User: The target is a DUF4082 domain-containing protein from Flavobacteriaceae, possibly a single domain of it.

Target sequence: MKAQKLIKALLLLAIVLSSCSKKDDDIITEIPSQYPMKSLIESGYIGLQNTMVDWEFIKEVGYRFKTFKSGSITSLGIRIPNNGEYRVTLFNADTEEVLVTKYITSTSGLLSYEEIDPINIQSGVAYFVSVNTNNFYTFNDSGNTIFPVEIGDVLITNSGSSTGNNINQLMPSLGSNTYFIGMVDVKFKASN

Starting nanobody, numbered sequentially: EVQLVESGGGLVQPGGSLRLSCAASGYTIGRLDTGWYRQAPGKGREFVAAIDDDGSTLYADSVKGRFTISRDNSKNTVYLQMNSLRAEDTAVYYCAALILERFARLYWGQGTQVTVSS

Predicted starting complex, target first:
């Protein structure tokens, strides 16, 4: 046993018992969560501020995405200029089924996330996350294409927008690959 | 280049009517949310009326029942029919449109003066 050989070093007993087998295994089992839109902003791919709009009509706005791994959505997030509470919806993008609805409070135009009961999502299946709002930040890269874009295990295929309302949750019907409005996000945790 | 040009303003007596026009060039108005705002001297700009891309309309309480917003896609134009005009309707009227497809921003016209006076 190498432990008996190291008695002269006076360090061996504490090392052998505690350091080699426990914490490394626990650390390796944790999979970090991913925040696709937040990550695009932090990388500089999406600008934080091009234009702020405060409009009269309610819009449903957000983005379509797929993941390269199965996992779950554990939070939804927004960054909306005006203080208030905003309806955020996760859809299956192929069936247009509402998978979850969460009302999220915006304060001082800050990015904020709220936990949801986890929603299982499957690799390669399309989803859409949207916010119901009449006010929003916008981003455009001088008319250049910005979608599709890969970030971590997520592919954002396009943004989308349509007329919204307080009653009906309808998935946005118009897609775009050159602009983004209504900063909305998901927290994705891959299964492994 | 997208431009919005207002017209149809002028001097009118109380109780009279005017029709404002907002003609768009460089873009099709029928795919826009378009609205009218007004600004009286010494005051902030205030909402008057709006029409969205599917034809739904909104009105400020102060004009509801007196003003009607409409769109004629064949003329690429949005109208504001103003009836039963009052002195407090005196302002510069601005057309605004939300264009999402290119730059995702509001476009504004230069305004047209409406004066309601005896």
């Amino acid at each position: 046993m190498k432990a008996q050989k190291l008695i002269k070093a006076l360090l061996l007993l504490a090392i052998v018992l505690s350091s080699c087998s426990k914490k490394d295994d626990d650390i390796i089992t944790e999979i970090p969560s991913q925040y696709p839109m937040k990550s695009l902003i932090e990388s500089g791919y999406i600008g934080l501020q091009n234009t702020m709009v405060d409009w009269e009509f309610i819009k449903e706005v957000g983005y379509r995405f797929k993941t390269f791994k199965s996992g779950s959505i554990t939070s939804l997030g927004i960054r909306i200029p005006n203080n208030g509470e905003y309806r955020v919806t996760l859809f299956n993008a192929d069936t247009e089924e509402v998978l979850v609805t969460k009302y999220i409070t915006s304060t001082s135009g800050l990015l904020s996330y709220e936990e949801i009961d986890p929603i299982n999502i499957q690799s390669g299946v399309a989803y859409f996350v949207s916010v119901n709002t009449n006010n929003f930040y916008t981003f455009n890269d001088s008319g250049n294409t910005i979608f599709p874009v890969e970030i971590g295990d997520v592919l954002i295929t396009n943004s989308g927008s349509s007329t919204g309302n307080n009653i009906n949750q309808l998935m946005p019907s118009l897609g775009s690959n050159t602009y983004f409005i209504g900063m909305v996000d998901v927290k994705f945790k891959a299964s492994n | 280049e997208v431009q919005l040009v207002e017209s149809g303003g002028g001097l009118v007596q109380p109780g009279g009517s005017l029709r404002l026009s907002c003609a768009a060039s460089g873009y099709t108005i029928g795919r826009l949310d378009t609205g009218w705002y007004r600004q009286a001297p010494g005051k902030g700009r205030e909402f008057v009326a709006a029409i969205d891309d599917d034809g739904s309309t909104l009105y400020a309480d102060s004009v509801k029942g007196r003003f009607t917003i409409s769109r004629d896609n064949s003329k690429n134009t949005v109208y504001l029919q103003m009836n039963s005009l009052r002195a407090e309707d005196t302002a510069v009227y601005y057309c605004a449109a939300l264009i999402l497809e290119r730059f995702a921003r509001l476009y504004w016209g230069q305004g047209t003066q409406v004066t309601v006076s005896s």

Expert: All structures and outcomes here are model predictions, not experimental measurements.

User: What does I51G+L100G+F103L do to the nanobody?

Expert: It ranks far lower, and the prediction cannot place it confidently. In the parent, CDR2's I51 grazes target F57, while in CDR3, L100 packs against target I181 and F103 has no consistent contact. The glycines remove side chains and may loosen both loops, but this design cannot single out a cause.

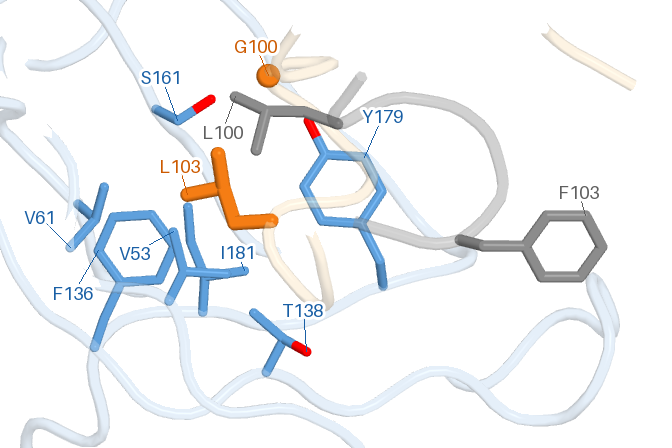
L100G+F103L overlaid on the parent's pose near target F136, Y179 and I181, with old side chains gray, new ones orange and target residues blue. Only one of the repeated predictions is pictured each time, with dashes for its possible hydrogen bonds; the description keeps to bonds found in a majority of the models.

User: And F103S alone?

Expert: That ranks worse. The serine only brushes target Y179, and neighboring binder A104 stops packing against target T138. The phenylalanine may help position CDR3 in this parent.

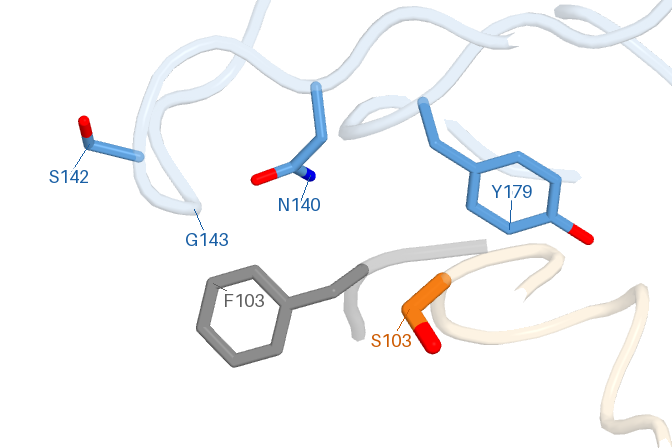
F103S with target N140 and Y179.

User: What about L100G by itself?

Expert: It underperforms by a wide margin in silico, with no reliable pose. Glycine cannot reproduce the leucine's hydrophobic contact with target I181, and it adds backbone freedom. This substitution could account for the first design's result without the other two.

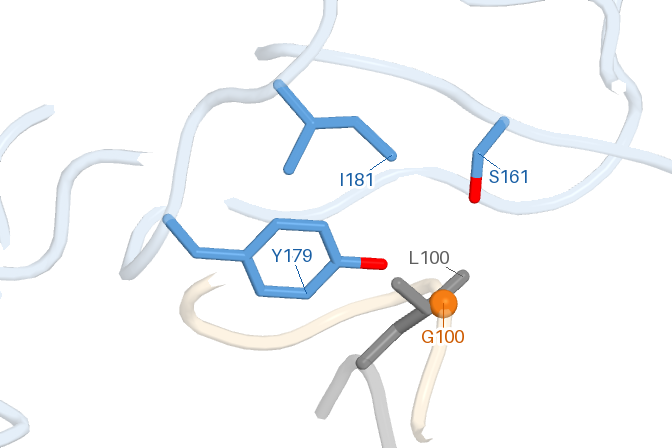
L100G overlaid on the parent's pose near target S161, Y179 and I181.

User: How does R105I in CDR3 fare?

Expert: It ranks much lower, and its placement is uncertain. The arginine only skims target T51, so the contacts don't explain the drop. A β-branched hydrophobic residue might disturb the loop's shape.

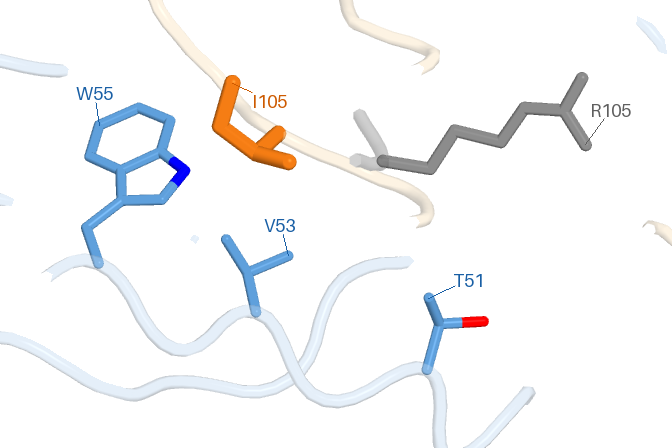
R105I with target T51, V53 and W55.

User: What happens with R102N, in the same loop?

Expert: This design ranks higher and becomes the parent. The arginine has no persistent contact, whereas the asparagine lightly touches target T178 and Y179. A shorter, neutral side chain may sit more easily beside that target loop, though such faint contact explains little.

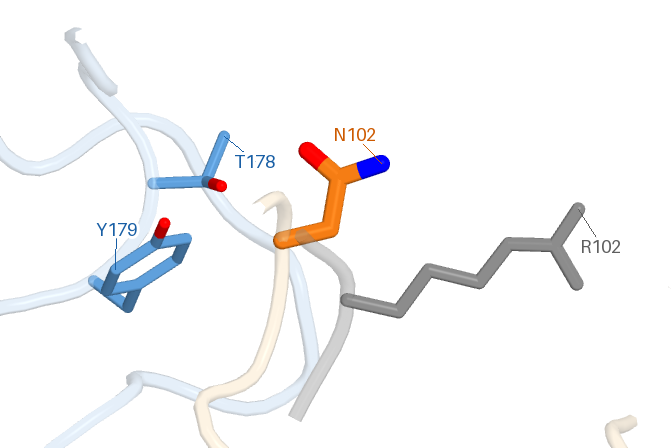
R102N with target T178 and Y179.

User: And E101R next door?

Expert: It ranks far worse. The glutamate packs against target L174, and its backbone hydrogen-bonds to target Y179. Arginine keeps the packing but loses the bond, suggesting that the longer, oppositely charged side chain shifts the loop.

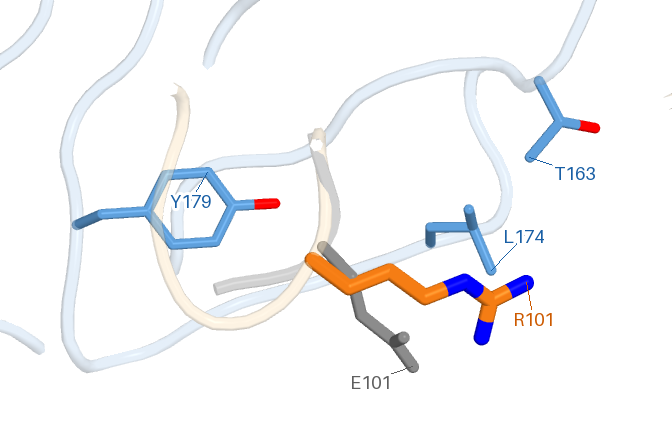
E101R with target T163, L174 and Y179.

User: What comes of G30S+L58K+N102P?

Expert: The combination underperforms in silico. Position 30 in CDR1 makes no lasting contact either way. In CDR2, K58 still packs against target F57, but exchanges the leucine's packing on target E56 for a hydrogen bond to its backbone. P102 replaces light contact with target T178 and Y179 with a backbone hydrogen bond to target N140.

Elsewhere, binder D53 gains a salt bridge to target K59 and binder E101 packs against target Y179, while binder A96 leaves target W55. New polar contacts don't guarantee a better rank, and no single substitution can be blamed.

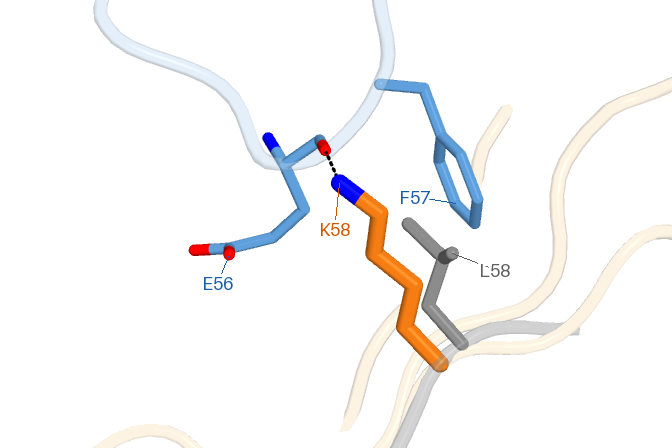
L58K with target E56 and F57.

User: How about S56D in CDR2?

Expert: It ranks lower. Serine and aspartate both just graze target F57, so the contacts offer no explanation. Another negative charge beside binder D52, D53 and D54 may be unfavorable.

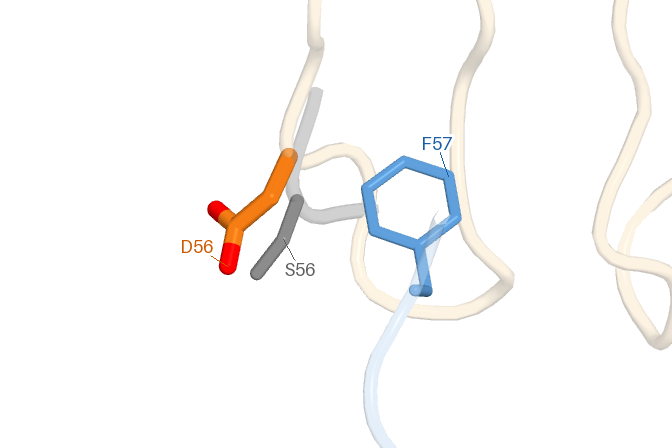
S56D with target F57.

User: What does F103S do now that the parent carries N102?

Expert: Again it ranks worse. Here the phenylalanine lightly touches target T138, N140 and Y179, and serine reaches only Y179. The ring may offer some support in this setting, although its contacts are marginal.

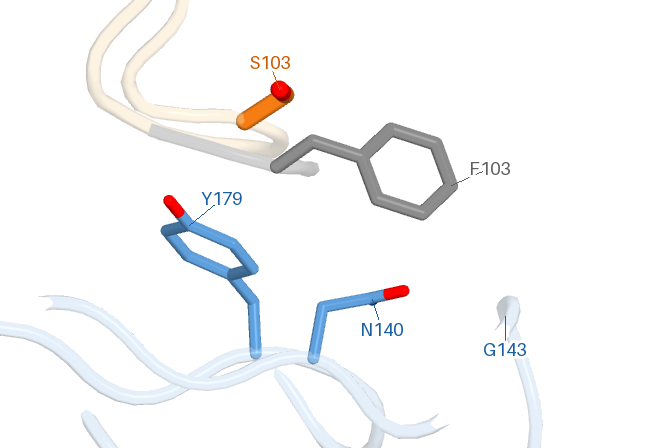
F103S with target N140, G143 and Y179.

User: And L98F in CDR3?

Expert: The design ranks far below the parent. Both residues pack against target V53 and W55, so the partners are unchanged. The larger, rigid ring probably fits this space less well than leucine.

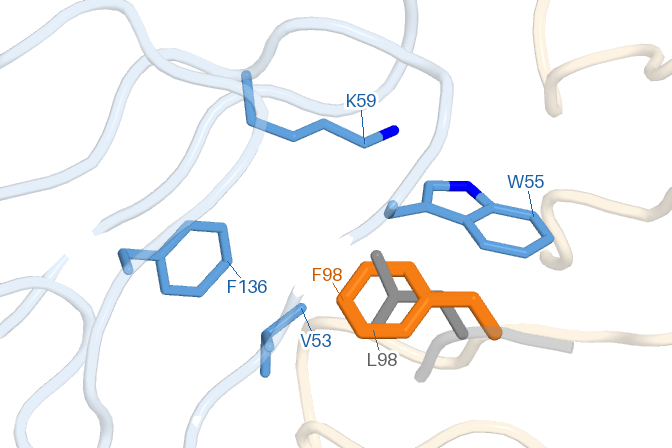
L98F with target V53, W55, K59 and F136.

User: What about D52W+L58M+N102V?

Expert: It underperforms heavily in silico, and no dependable pose emerges. In the parent, CDR2's D52 packs against target F57 and hydrogen-bonds to the backbone of target N165. Binder L58 rests on target E56 and F57, and binder N102 brushes target T178 and Y179. Bulky tryptophan in place of a small hydrogen-bond acceptor is a plausible cause, but it isn't isolated.

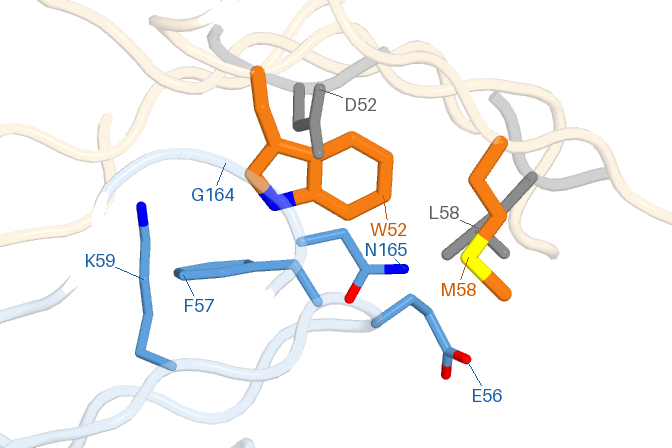
D52W+L58M with target E56, F57 and N165.

User: How does L98V compare with the parent?

Expert: It ranks much worse. Valine keeps target W55 but no longer reaches target V53. Binder A96 also loses target W55, and binder A104 loses target T138. Taken with L98F, this suggests that the site needs leucine's size and shape, beyond hydrophobicity alone.

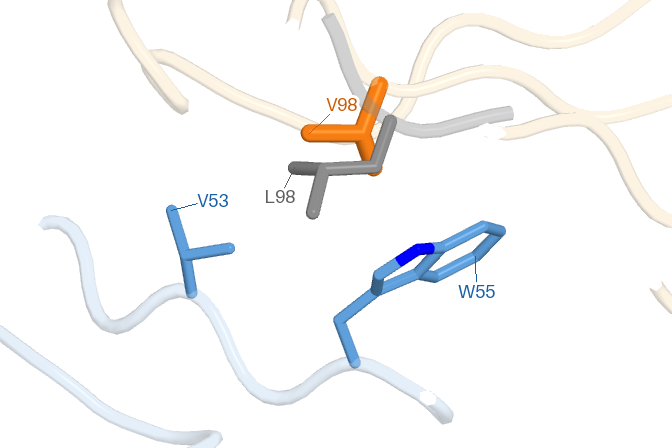
L98V with target V53 and W55.

User: What is the result of D52N+S56N+L58Q, all in CDR2?

Expert: This one ranks far lower. Binder N52 stays against target F57 and adds packing on target T163, but the hydrogen bond to the target's N165 backbone is gone. Binder N56 still grazes target F57, and Q58 packs against target E56 and F57 as leucine does. Aspartate accepts hydrogen bonds more strongly than asparagine, which may matter, though the other substitutions could contribute.

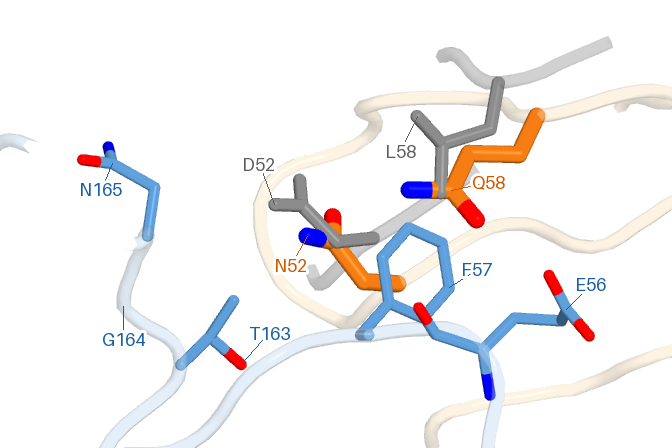
D52N+L58Q with target E56, F57, T163 and N165.

User: And L58K+I99N+F103S?

Expert: It outperforms the parent in silico, and all three substitutions carry forward. K58 retains packing on target F57 and hydrogen-bonds to the backbone of target E56, while binder A50 takes up packing against that glutamate. Lysine plausibly suits this spot, offering a hydrocarbon stem for the ring and a positive tip near an acidic residue. CDR3 position 99 has no regular contact before or after, and S103 keeps only the light touch on target Y179.

F103S alone ranks lower, and L58K also appears in a lower-ranking combination, so context seems to matter. I99N is not tested alone, and none of the three can take the credit.

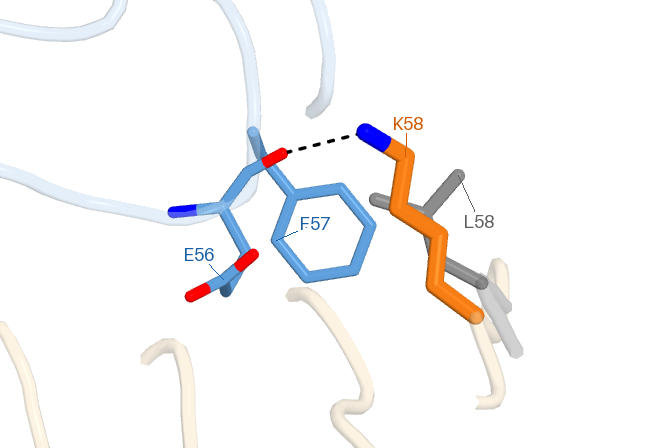
L58K with target E56 and F57.

User: What does D33T in CDR1 do?

Expert: It ranks far worse. Threonine still packs against target W55 and F57, but lacks the aspartate's hydrogen bond to W55 and salt bridge to target K59. Binder D52 picks up a salt bridge to that lysine, apparently without compensating, and binder Y37 loses its packing on target E56. The carboxylate at 33 seems well placed to serve both the tryptophan and the lysine.

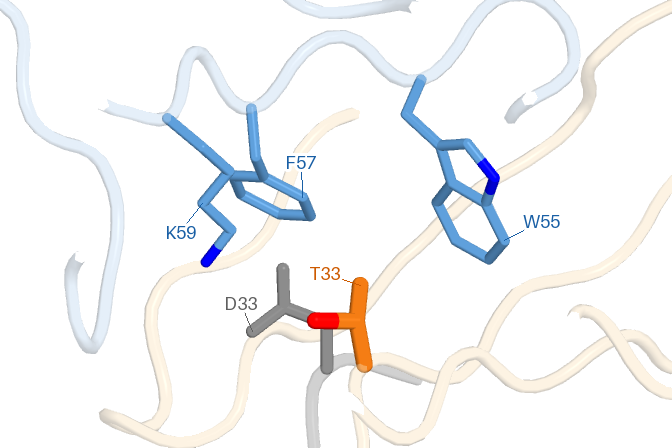
D33T with target W55, F57 and K59.

User: How about D54E in the binder's CDR2?

Expert: It ranks better, making it the new parent. The aspartate packs only against target G164. Glutamate keeps that contact and also packs against and hydrogen-bonds to target T163, although binder E101 loses target L174. The extra methylene probably lets the same charge reach a polar partner.

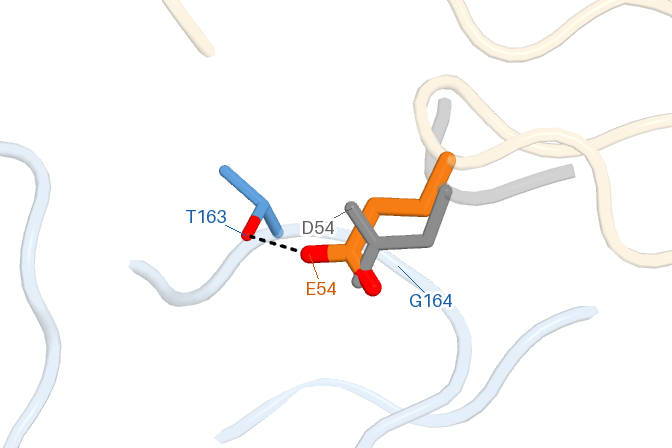
D54E with target T163 and G164.

User: And L100S?

Expert: That design underperforms sharply in silico. In this parent, L100 packs against target K59, F136 and S161, and its backbone hydrogen-bonds to target Y179. Serine loses that bond and merely brushes target K59, S161, S162 and T163.

CDR2 contacts change too: binder D52 loses target G164 and N165, and binder D53 swaps packing on target T163 for a hydrogen bond. Binder A104 gains packing on target I181. As with glycine, a small residue seems unable to replace leucine as CDR3's hydrophobic anchor.

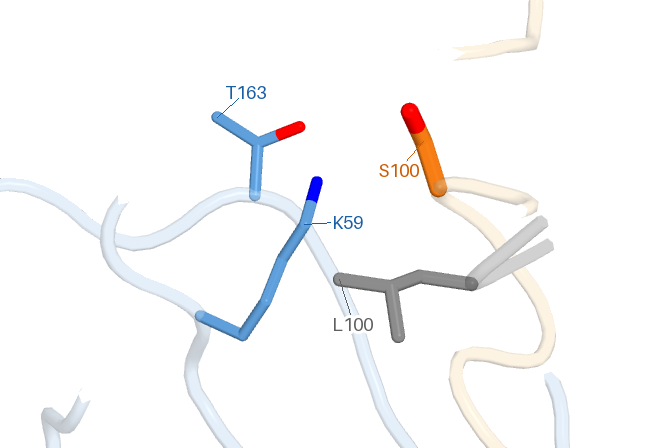
L100S with target K59 and T163, the parent overlaid on the new pose.

User: Which design is best overall?

Expert: The one carrying D54E+L58K+I99N+R102N+F103S. It ranks far higher than the start, and its predicted interface is confident.

Final sequence: EVQLVESGGGLVQPGGSLRLSCAASGYTIGRLDTGWYRQAPGKGREFVAAIDDEGSTKYADSVKGRFTISRDNSKNTVYLQMNSLRAEDTAVYYCAALNLENSARLYWGQGTQVTVSS

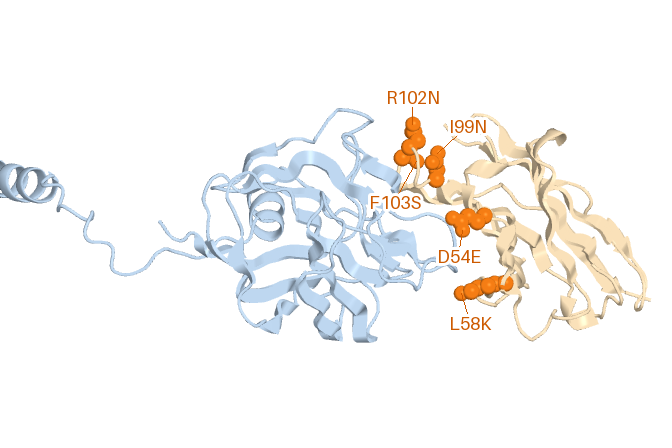
The final complex, with the target pale blue, the binder pale orange and side chains that differ from the start as orange spheres.

User: What does this target want from a binder?

Expert: The predictions favor close packing around target W55, E56 and F57. Binder Y37, A96, L98 and L106 contact the tryptophan, while Y37, F47, A50 and K58 meet the glutamate. Of these, only 58 and 98 are varied, and leucine at 98 is favored over both phenylalanine and valine. Binder position 33 favors aspartate, which links target W55 and K59.

On the target's T163–N165 loop, the favored arrangement is acidic and polar: binder D52 and D53 bond to the backbone, and E54 reaches T163. In CDR3, leucine is preferred at 100, against target K59, F136 and S161, with backbone bonds from binder L100 to target Y179 and from binder A104 to target T138. Asparagine is favored over arginine at 102, while support for K58, N99 and S103 applies only to their combination.

The predictions argue against shrinking binder L100, resizing L98, removing D33's charge, or introducing S56D, E101R or R105I. Replacing binder D52 also looks risky, though that evidence comes only from combined substitutions.